# Antibody Fv designs against a bacterial putative pterin-4-alpha-carbinolamine dehydratase

Target sequence: MKEFNQNHCSPVTANTPKLTENEIEQLKTNISGWETYTKEGEMRLEKTFKFKDFNQALTFTNRVAQLANDEDHHPAILTEWGKVTVTWWTHVIKGLHKNDFIMAAKTEQLRGEL

Starting Fv, heavy chain (HC) and light chain (LC), each numbered sequentially: VH: QVQLQESGPGLVKPSETLSLTCTVSGFSISKYGLHWVRQAPGKGLEWLGVIWGSIGPYYNTPFTSRLTISVDTSKNQFSLKLSSVTAADTAVYYCARLSFYPTEHWGQGTLVTVSS VL: EIVLTQSPDFQSVTPKEKVTITCRASQSVEKHLHWYQQKPDQSPKLLIKHVSTLESGIPSRFSGSGSGTDFTLTINSLEAEDAATYYCQQLNLGILTFGQGTKLEIK

This is the structural model for those sequences.
Amino acid sequence: MKEFNQNHCSPVTANTPKLTENEIEQLKTNISGWETYTKEGEMRLEKTFKFKDFNQALTFTNRVAQLANDEDHHPAILTEWGKVTVTWWTHVIKGLHKNDFIMAAKTEQLRGEL
Amino acid sequence: QVQLQESGPGLVKPSETLSLTCTVSGFSISKYGLHWVRQAPGKGLEWLGVIWGSIGPYYNTPFTSRLTISVDTSKNQFSLKLSSVTAADTAVYYCARLSFYPTEHWGQGTLVTVSS
Amino acid sequence: EIVLTQSPDFQSVTPKEKVTITCRASQSVEKHLHWYQQKPDQSPKLLIKHVSTLESGIPSRFSGSGSGTDFTLTINSLEAEDAATYYCQQLNLGILTFGQGTKLEIK
């Protein structure tokens, strides 16, 4: 079985069901250190990554952006000196989809390059 | 298709500067960490350093005084210069894009012999 | 500076047997520990990333485990094609270190 970070995002429509709370808890076991919370009625999946300085943080930001474009699924990214906060969610279903966990796992892999 | 290819002289005299170029295709070098790794005959892998586009370089500690890694984005190339070489610098030199997304790629390696 | 120490340096093994290679880091590398295979006259090949994640195309007989400072590569039912030198590697905060290598040969 392929690891979760080796999967690719699939198309999502407004009729695609959201993940249940049990499904979310199961998927979180694959991505330690990520938190869920609800903002404006939409559940988000988020983690903050620490870096040596702003140049490393910016390098990571650009790598996440590249990943997002390749998978056609895009996060919110907040870049600060020495840290980057990455937030995934699926706007069309106003919550979390398996794609968000796939992207979180791939984000973890990118961190290992720095 | 991603490719990396090392090039440069296969023989360098002691005390001179070893100079290699890695020519890449299939990706933009400004977006990835690009590494030099070497392997002396019969020995293990030794990391030399990395450069992230124009950011960096970062060098392995023993090489900080002798090693220069640079990039030429217009030619999609990055290079290595190692000054004041001795026989101990005889090795196969690899350039590599060490990335887990999408995948990592290594050059085929080039043998550089330091001899009189 | 992080030093990775592998054990054993060399092992002669019989096909179909289980092989275990260990890697110990001088300080915690969390889960930023990876395993490479290198056959004679070839470039290194990534086998396992982030301790336990198999790279695409790598046979399931390879597995990895551990965290922090102590890591293990396991080959469950060795095949003749697995004769190679194996390296652990860590990359964190832009600094990369390889273990000294473990050479596996077939009896």

All structures and binding effects here are model predictions, and experiments might show otherwise.

## The CDR3 loops and their neighbours

Design 1 changes HC isoleucine 55 to histidine and HC tyrosine 101 to glutamine. In the starting template, Ile55 in CDR-H2 rests against target Asn55. Tyr101 in CDR-H3 lies against target Leu67 and Leu110, hydrogen-bonds to Asp70, and bonds through its backbone to Arg63 and Glu113. Predicted binding after these mutations is much weaker. No reliable pose emerges; losing the aromatic ring may matter, but the two effects cannot be separated.

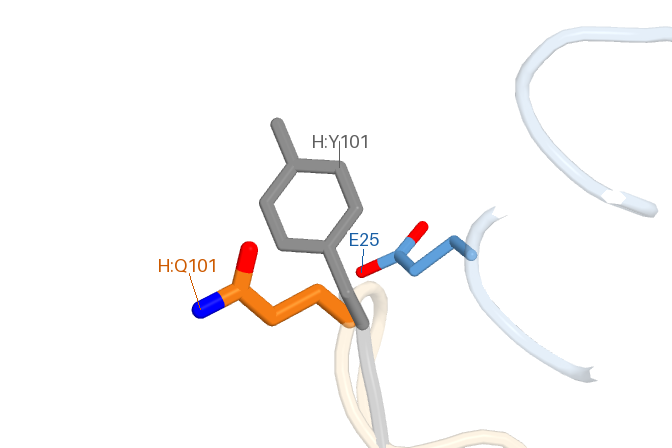
HC tyrosine 101 to glutamine near target Glu25, with the old side chain gray, the new one orange and the target blue. Here and below, any dashes link polar atoms that lie close in one sampled model; a bond that most other predictions lack is treated as absent in the text.

Design 2 changes HC leucine 98 to serine, at a CDR-H3 position that only grazes target Glu113. In the calculations, this appears to compromise binding severely. The Fv has no dependable placement. So slight a contact cannot explain the loss; perhaps the leucine supports the loop's shape.

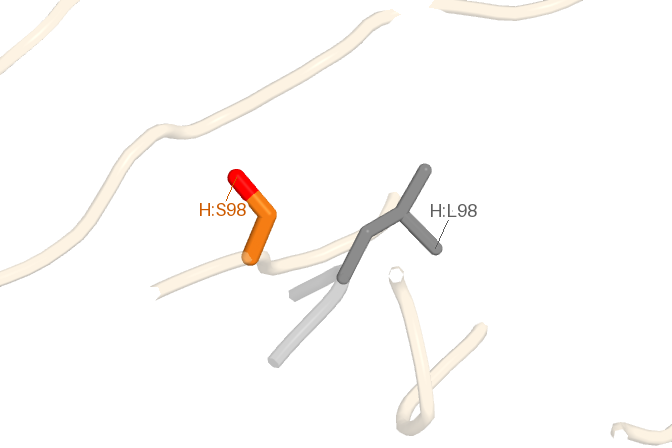
HC leucine 98 to serine, with no target residue close enough to draw.

Design 3 changes LC serine 52 to glycine and LC glycine 94 to glutamate. Ser52 in CDR-L2 has no lasting target contact, while Gly94 in CDR-L3 shares a backbone hydrogen bond with target Leu114. The computed verdict is greatly reduced binding. The pose is uncertain, and either a looser CDR-L2 or the added charge could be responsible.

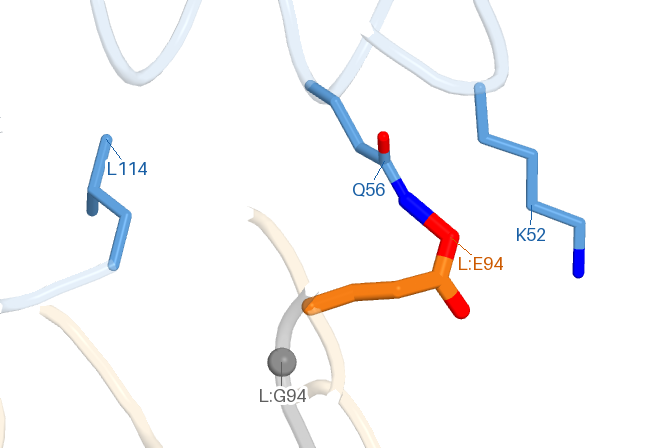
LC glycine 94 to glutamate, with target Lys52, Gln56 and Leu114.

Design 4 changes HC lysine 31 to arginine and HC leucine 98 to tyrosine. Lys31 in CDR-H1 brushes target Arg63 and Gln66, as Leu98 does Glu113. Binding afterwards is predicted to be far weaker. The complex is poorly defined. A ring at 98 might crowd CDR-H3, although the arginine may also contribute.

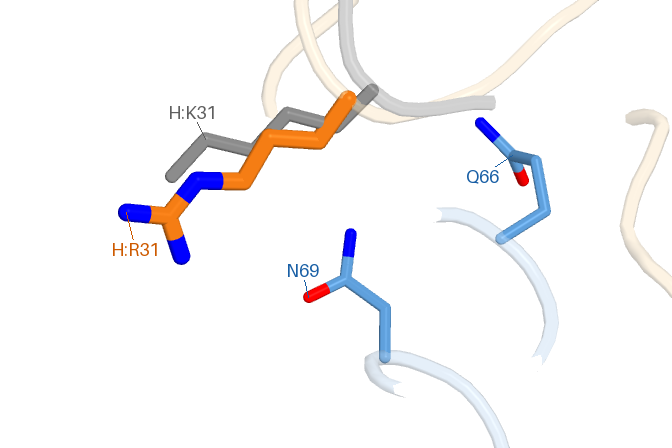
HC lysine 31 to arginine, with target Gln66 and Asn69.

Design 5 changes HC tryptophan 52 to tyrosine and HC tyrosine 101 to leucine. Trp52 in CDR-H2 covers target Thr59, Arg63, Glu113 and Leu114, and Tyr101 reaches Leu67, Asp70 and Leu110. The pair appears to undermine modelled binding badly. No trustworthy pose remains, possibly because two central aromatic residues shrink at once.

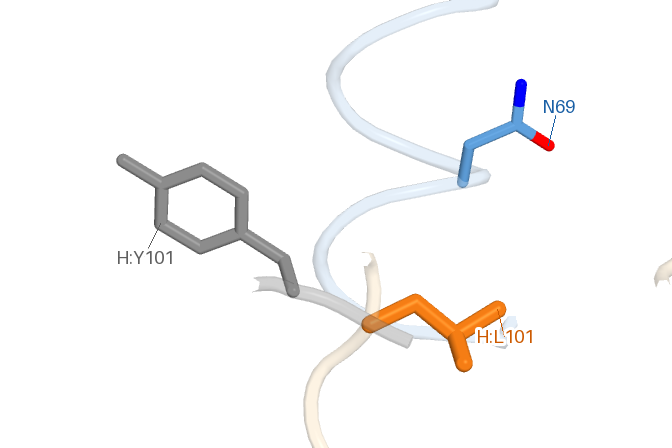
HC tyrosine 101 to leucine, with target Asn69.

Design 6 changes LC leucine 93 to isoleucine in CDR-L3, where the backbone bonds to that of target Leu114. The predicted verdict is sharply reduced binding. The model cannot place the Fv reliably. Isoleucine branches closer to the main chain, which may disfavor the loop shape needed for that bond.

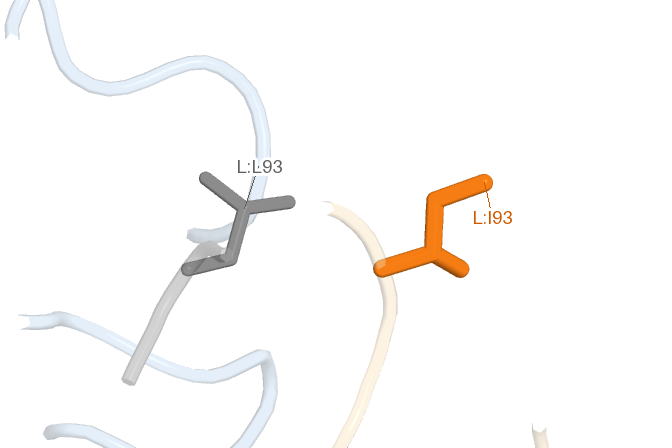
LC leucine 93 to isoleucine, with no target residue in drawing range.

Design 7 changes HC leucine 98 to tryptophan and HC serine 99 to lysine. Leu98 skims target Glu113, while Ser99 hydrogen-bonds to both Arg63 and Glu113. Computed binding is much weaker after the pair. There is no firm pose to inspect, but extra bulk, or a positive charge near target Arg63, could be the cause.

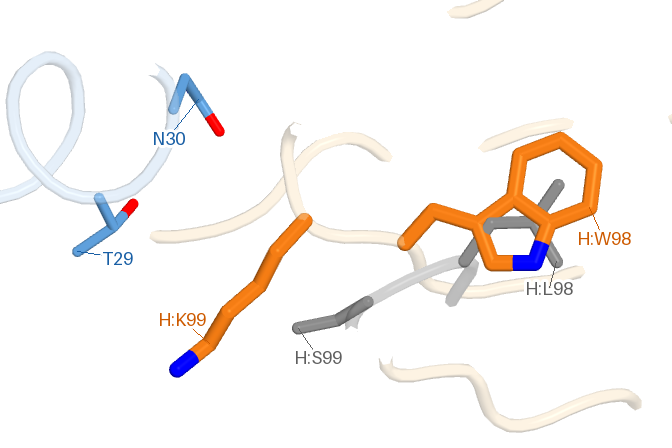
HC serine 99 to lysine and leucine 98 to tryptophan, with target Thr29 and Asn30.

## CDR-L2 and the heavy-chain loops

Design 8 changes LC serine 56 to leucine, at a CDR-L2 position in faint contact with target Gln6. The mutation appears to boost predicted binding, and this design becomes the template. Leucine touches Gln6 just as lightly, so the contacts do not explain the gain.

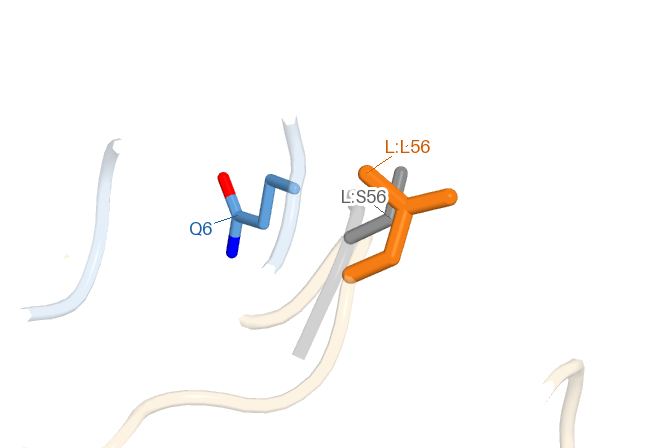
LC serine 56 to leucine, with target Gln6.

Design 9 changes HC lysine 31 to asparagine and HC tyrosine 101 to arginine. In this template, Lys31 leans on target Gln66, and Tyr101 sits against Leu67, Asp70 and Leu110 with its hydrogen bonds intact. The modelled verdict is greatly reduced binding. The pose is unresolved. Charged arginine may suit the target's leucines poorly, though its effect is not isolated.

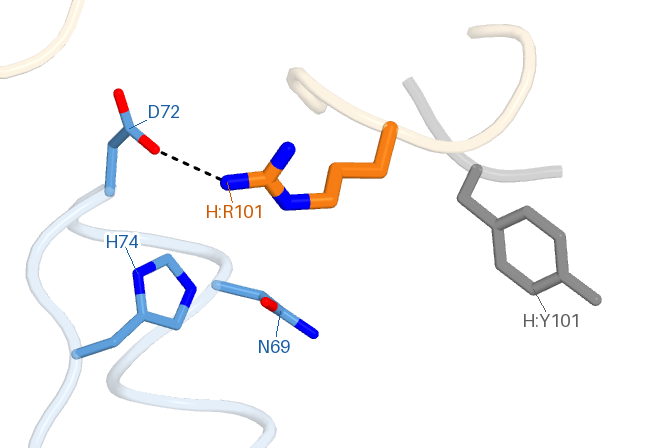
HC tyrosine 101 to arginine, with target Asn69, Asp72 and His74.

Design 10 changes HC tyrosine 58 to glutamine and LC threonine 53 to tryptophan. Tyr58 in CDR-H2 grazes target Asp53, Asn55 and Gln56; Thr53 in CDR-L2 just reaches Asn5 and Gln109. Predicted binding is stronger, and both mutations enter the template.

HC Gln58 makes no steady contact, whereas LC Trp53 spreads over target Phe4, Asn5, Ala105 and Gln109. The pose shifts: HC Ser54 gains a hydrogen bond to target Thr59, HC Ile55 moves from Asn55 to Gln56, and HC Phe100 leaves Gly112. HC Tyr101 meets target Lys106 but loses its bond to Asp70. The broad indole plausibly covers surface that threonine cannot, but this comparison credits only the pair.

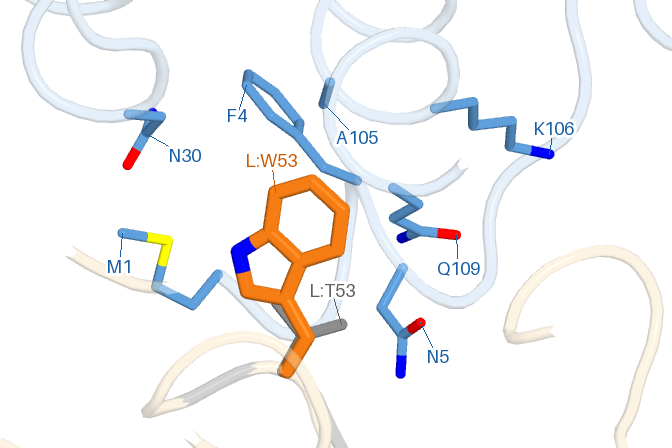
LC threonine 53 to tryptophan, with target residues including Phe4, Asn5, Ala105 and Gln109.

## Around target Arg63 and the C-terminus

Design 11 changes LC glycine 94 to asparagine, where the backbone pairs with target Leu114. In the model, this appears to be roughly neutral for binding, and the template keeps glycine. The backbone bond survives. HC Ser99 loses its bonds to target Arg63 and Glu113, while HC Tyr101 gains a backbone bond to Glu113, HC Phe100 meets Gly112 and LC His32 meets Arg111. These changes may cancel out.

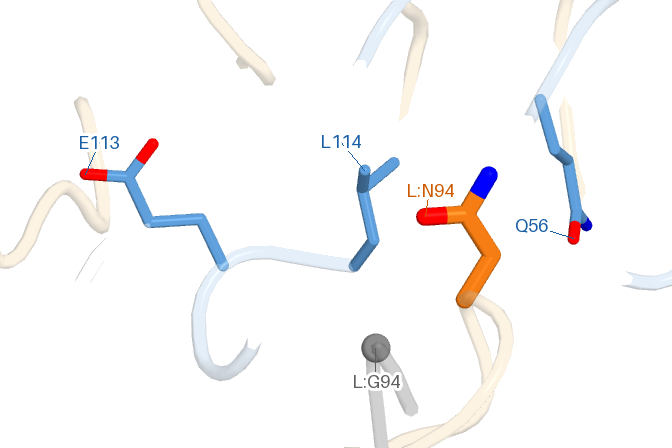
LC glycine 94 to asparagine, with target Gln56, Glu113 and Leu114.

Design 12 changes only HC tryptophan 52 to tyrosine, replacing the ring that covers target Thr59, Arg63, Glu113 and Leu114. The computed verdict is reduced binding. Tyrosine stays against Thr59 and Leu114 and hydrogen-bonds to Arg63, which apparently does not repay the lost packing on Arg63 and Glu113.

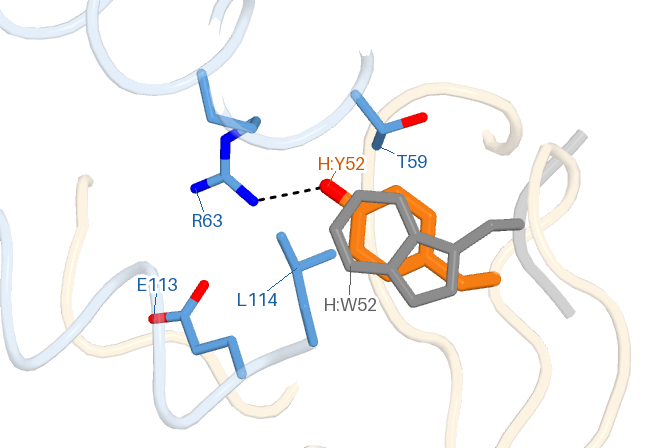
HC tryptophan 52 to tyrosine, with target Thr59, Arg63, Glu113 and Leu114.

Design 13 changes HC leucine 98 to asparagine and HC phenylalanine 100 to histidine. Leu98 brushes target Glu113, to which the Phe100 backbone bonds. Binding is expected to be far weaker. No convincing pose forms, perhaps because more polar side chains unsettle CDR-H3.

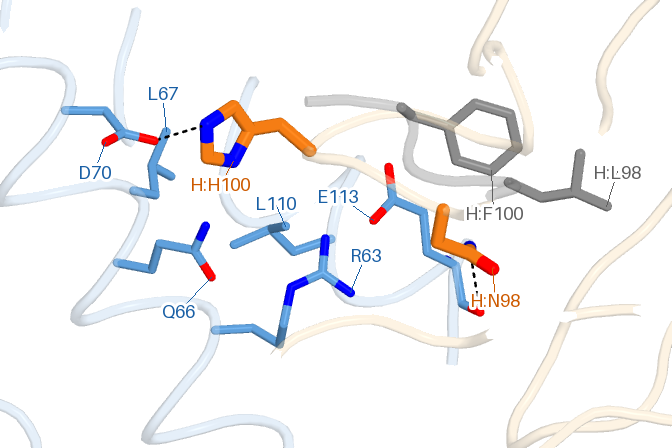
HC phenylalanine 100 to histidine and leucine 98 to asparagine, with target residues including Arg63, Leu110 and Glu113.

Design 14 changes HC proline 102 to aspartate, at a CDR-H3 position without steady target contact. This appears to compromise predicted binding. Aspartate forms a salt bridge with target Arg63 but sits near negatively charged Glu113, and HC Tyr101 loses its backbone bond to Arg63. Repulsion and the loss of proline's rigidity may outweigh the bridge.

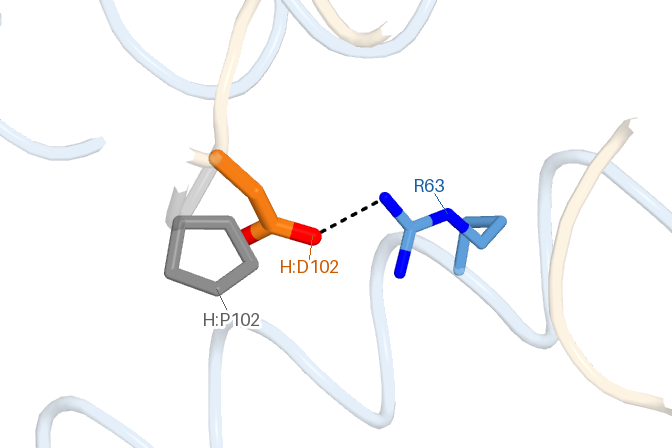
HC proline 102 to aspartate, with target Arg63.

## Along the target helix from Ala105 to Glu113

Design 15 changes HC phenylalanine 100 to isoleucine and LC leucine 96 to phenylalanine. Phe100 bonds through its backbone to target Glu113; Leu96 in CDR-L3 has no persistent contact. The predicted verdict is improved binding, and the template takes both.

HC Ile100 keeps the bond and nestles against target Gln109, while LC Phe96 reaches Glu113. HC Tyr101 also meets Gln109, and LC Glu30 hydrogen-bonds to target Ser32, though near the like charge of Glu108. HC Trp52 releases target Glu113, and LC His50 releases Gln109. A closer fit along the helix is plausible, with neither mutation isolated.

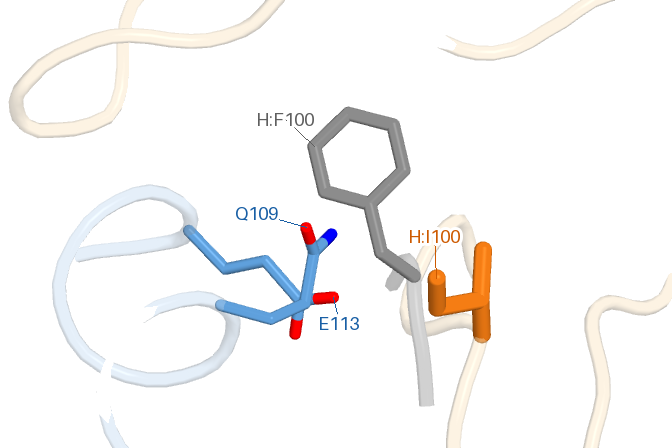
HC phenylalanine 100 to isoleucine, with target Gln109 and Glu113.

Design 16 changes LC tryptophan 53 back to threonine, replacing a ring that now lies against target Asn7, Ala105 and Lys106. Modelled binding after the reversal is much weaker. The pose becomes unreliable, suggesting that this template depends on the indole's packing.

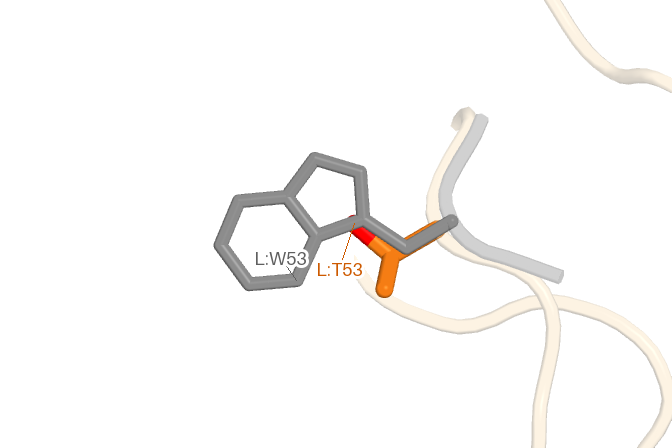
LC tryptophan 53 to threonine, with no target residue near enough to draw.

## The whole interface

The best overall is design 15, predicted to bind far better than the start. It carries HC Gln58 and Ile100, and LC Trp53, Leu56 and Phe96.

Its sequence: VH: QVQLQESGPGLVKPSETLSLTCTVSGFSISKYGLHWVRQAPGKGLEWLGVIWGSIGPQYNTPFTSRLTISVDTSKNQFSLKLSSVTAADTAVYYCARLSIYPTEHWGQGTLVTVSS VL: EIVLTQSPDFQSVTPKEKVTITCRASQSVEKHLHWYQQKPDQSPKLLIKHVSWLELGIPSRFSGSGSGTDFTLTINSLEAEDAATYYCQQLNLGIFTFGQGTKLEIK

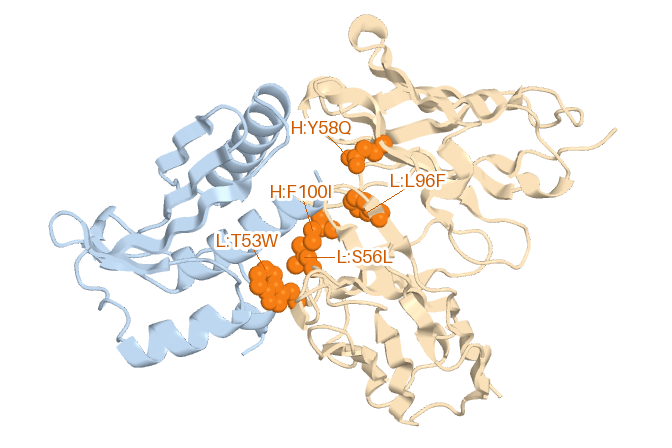
The final complex, with the target pale blue, the binder pale orange and side chains that differ from the start as orange spheres.

The predictions favor a binder that holds target Arg63 together with the stretch from Ala105 to Leu114. On HC, that means a broad tryptophan at 52 over target Thr59, Arg63 and Leu114, and a small, polar serine at 99 linking Arg63 and Glu113. Hydrophobic Ile100 and aromatic Tyr101 add backbone bonds and packing around target Gln109, though the evidence for positions 99 to 101 comes from paired mutations.

On LC, the predictions favor tryptophan at 53 against target Asn7, Ala105 and Lys106, and leucine at 56 for reasons that remain unclear. The backbones of Leu93 and Gly94 hold the target's C-terminal end, with asparagine tolerated at 94. Phe96 against target Glu113 is favored in combination with HC Ile100.

The predictions argue against shrinking either interface tryptophan, putting isoleucine at LC 93, or placing aspartate at HC 102 near target Glu113. Every design that replaces HC Leu98 or Tyr101 also fares far worse, and Leu98 shows that a residue with little target contact is not necessarily free to change.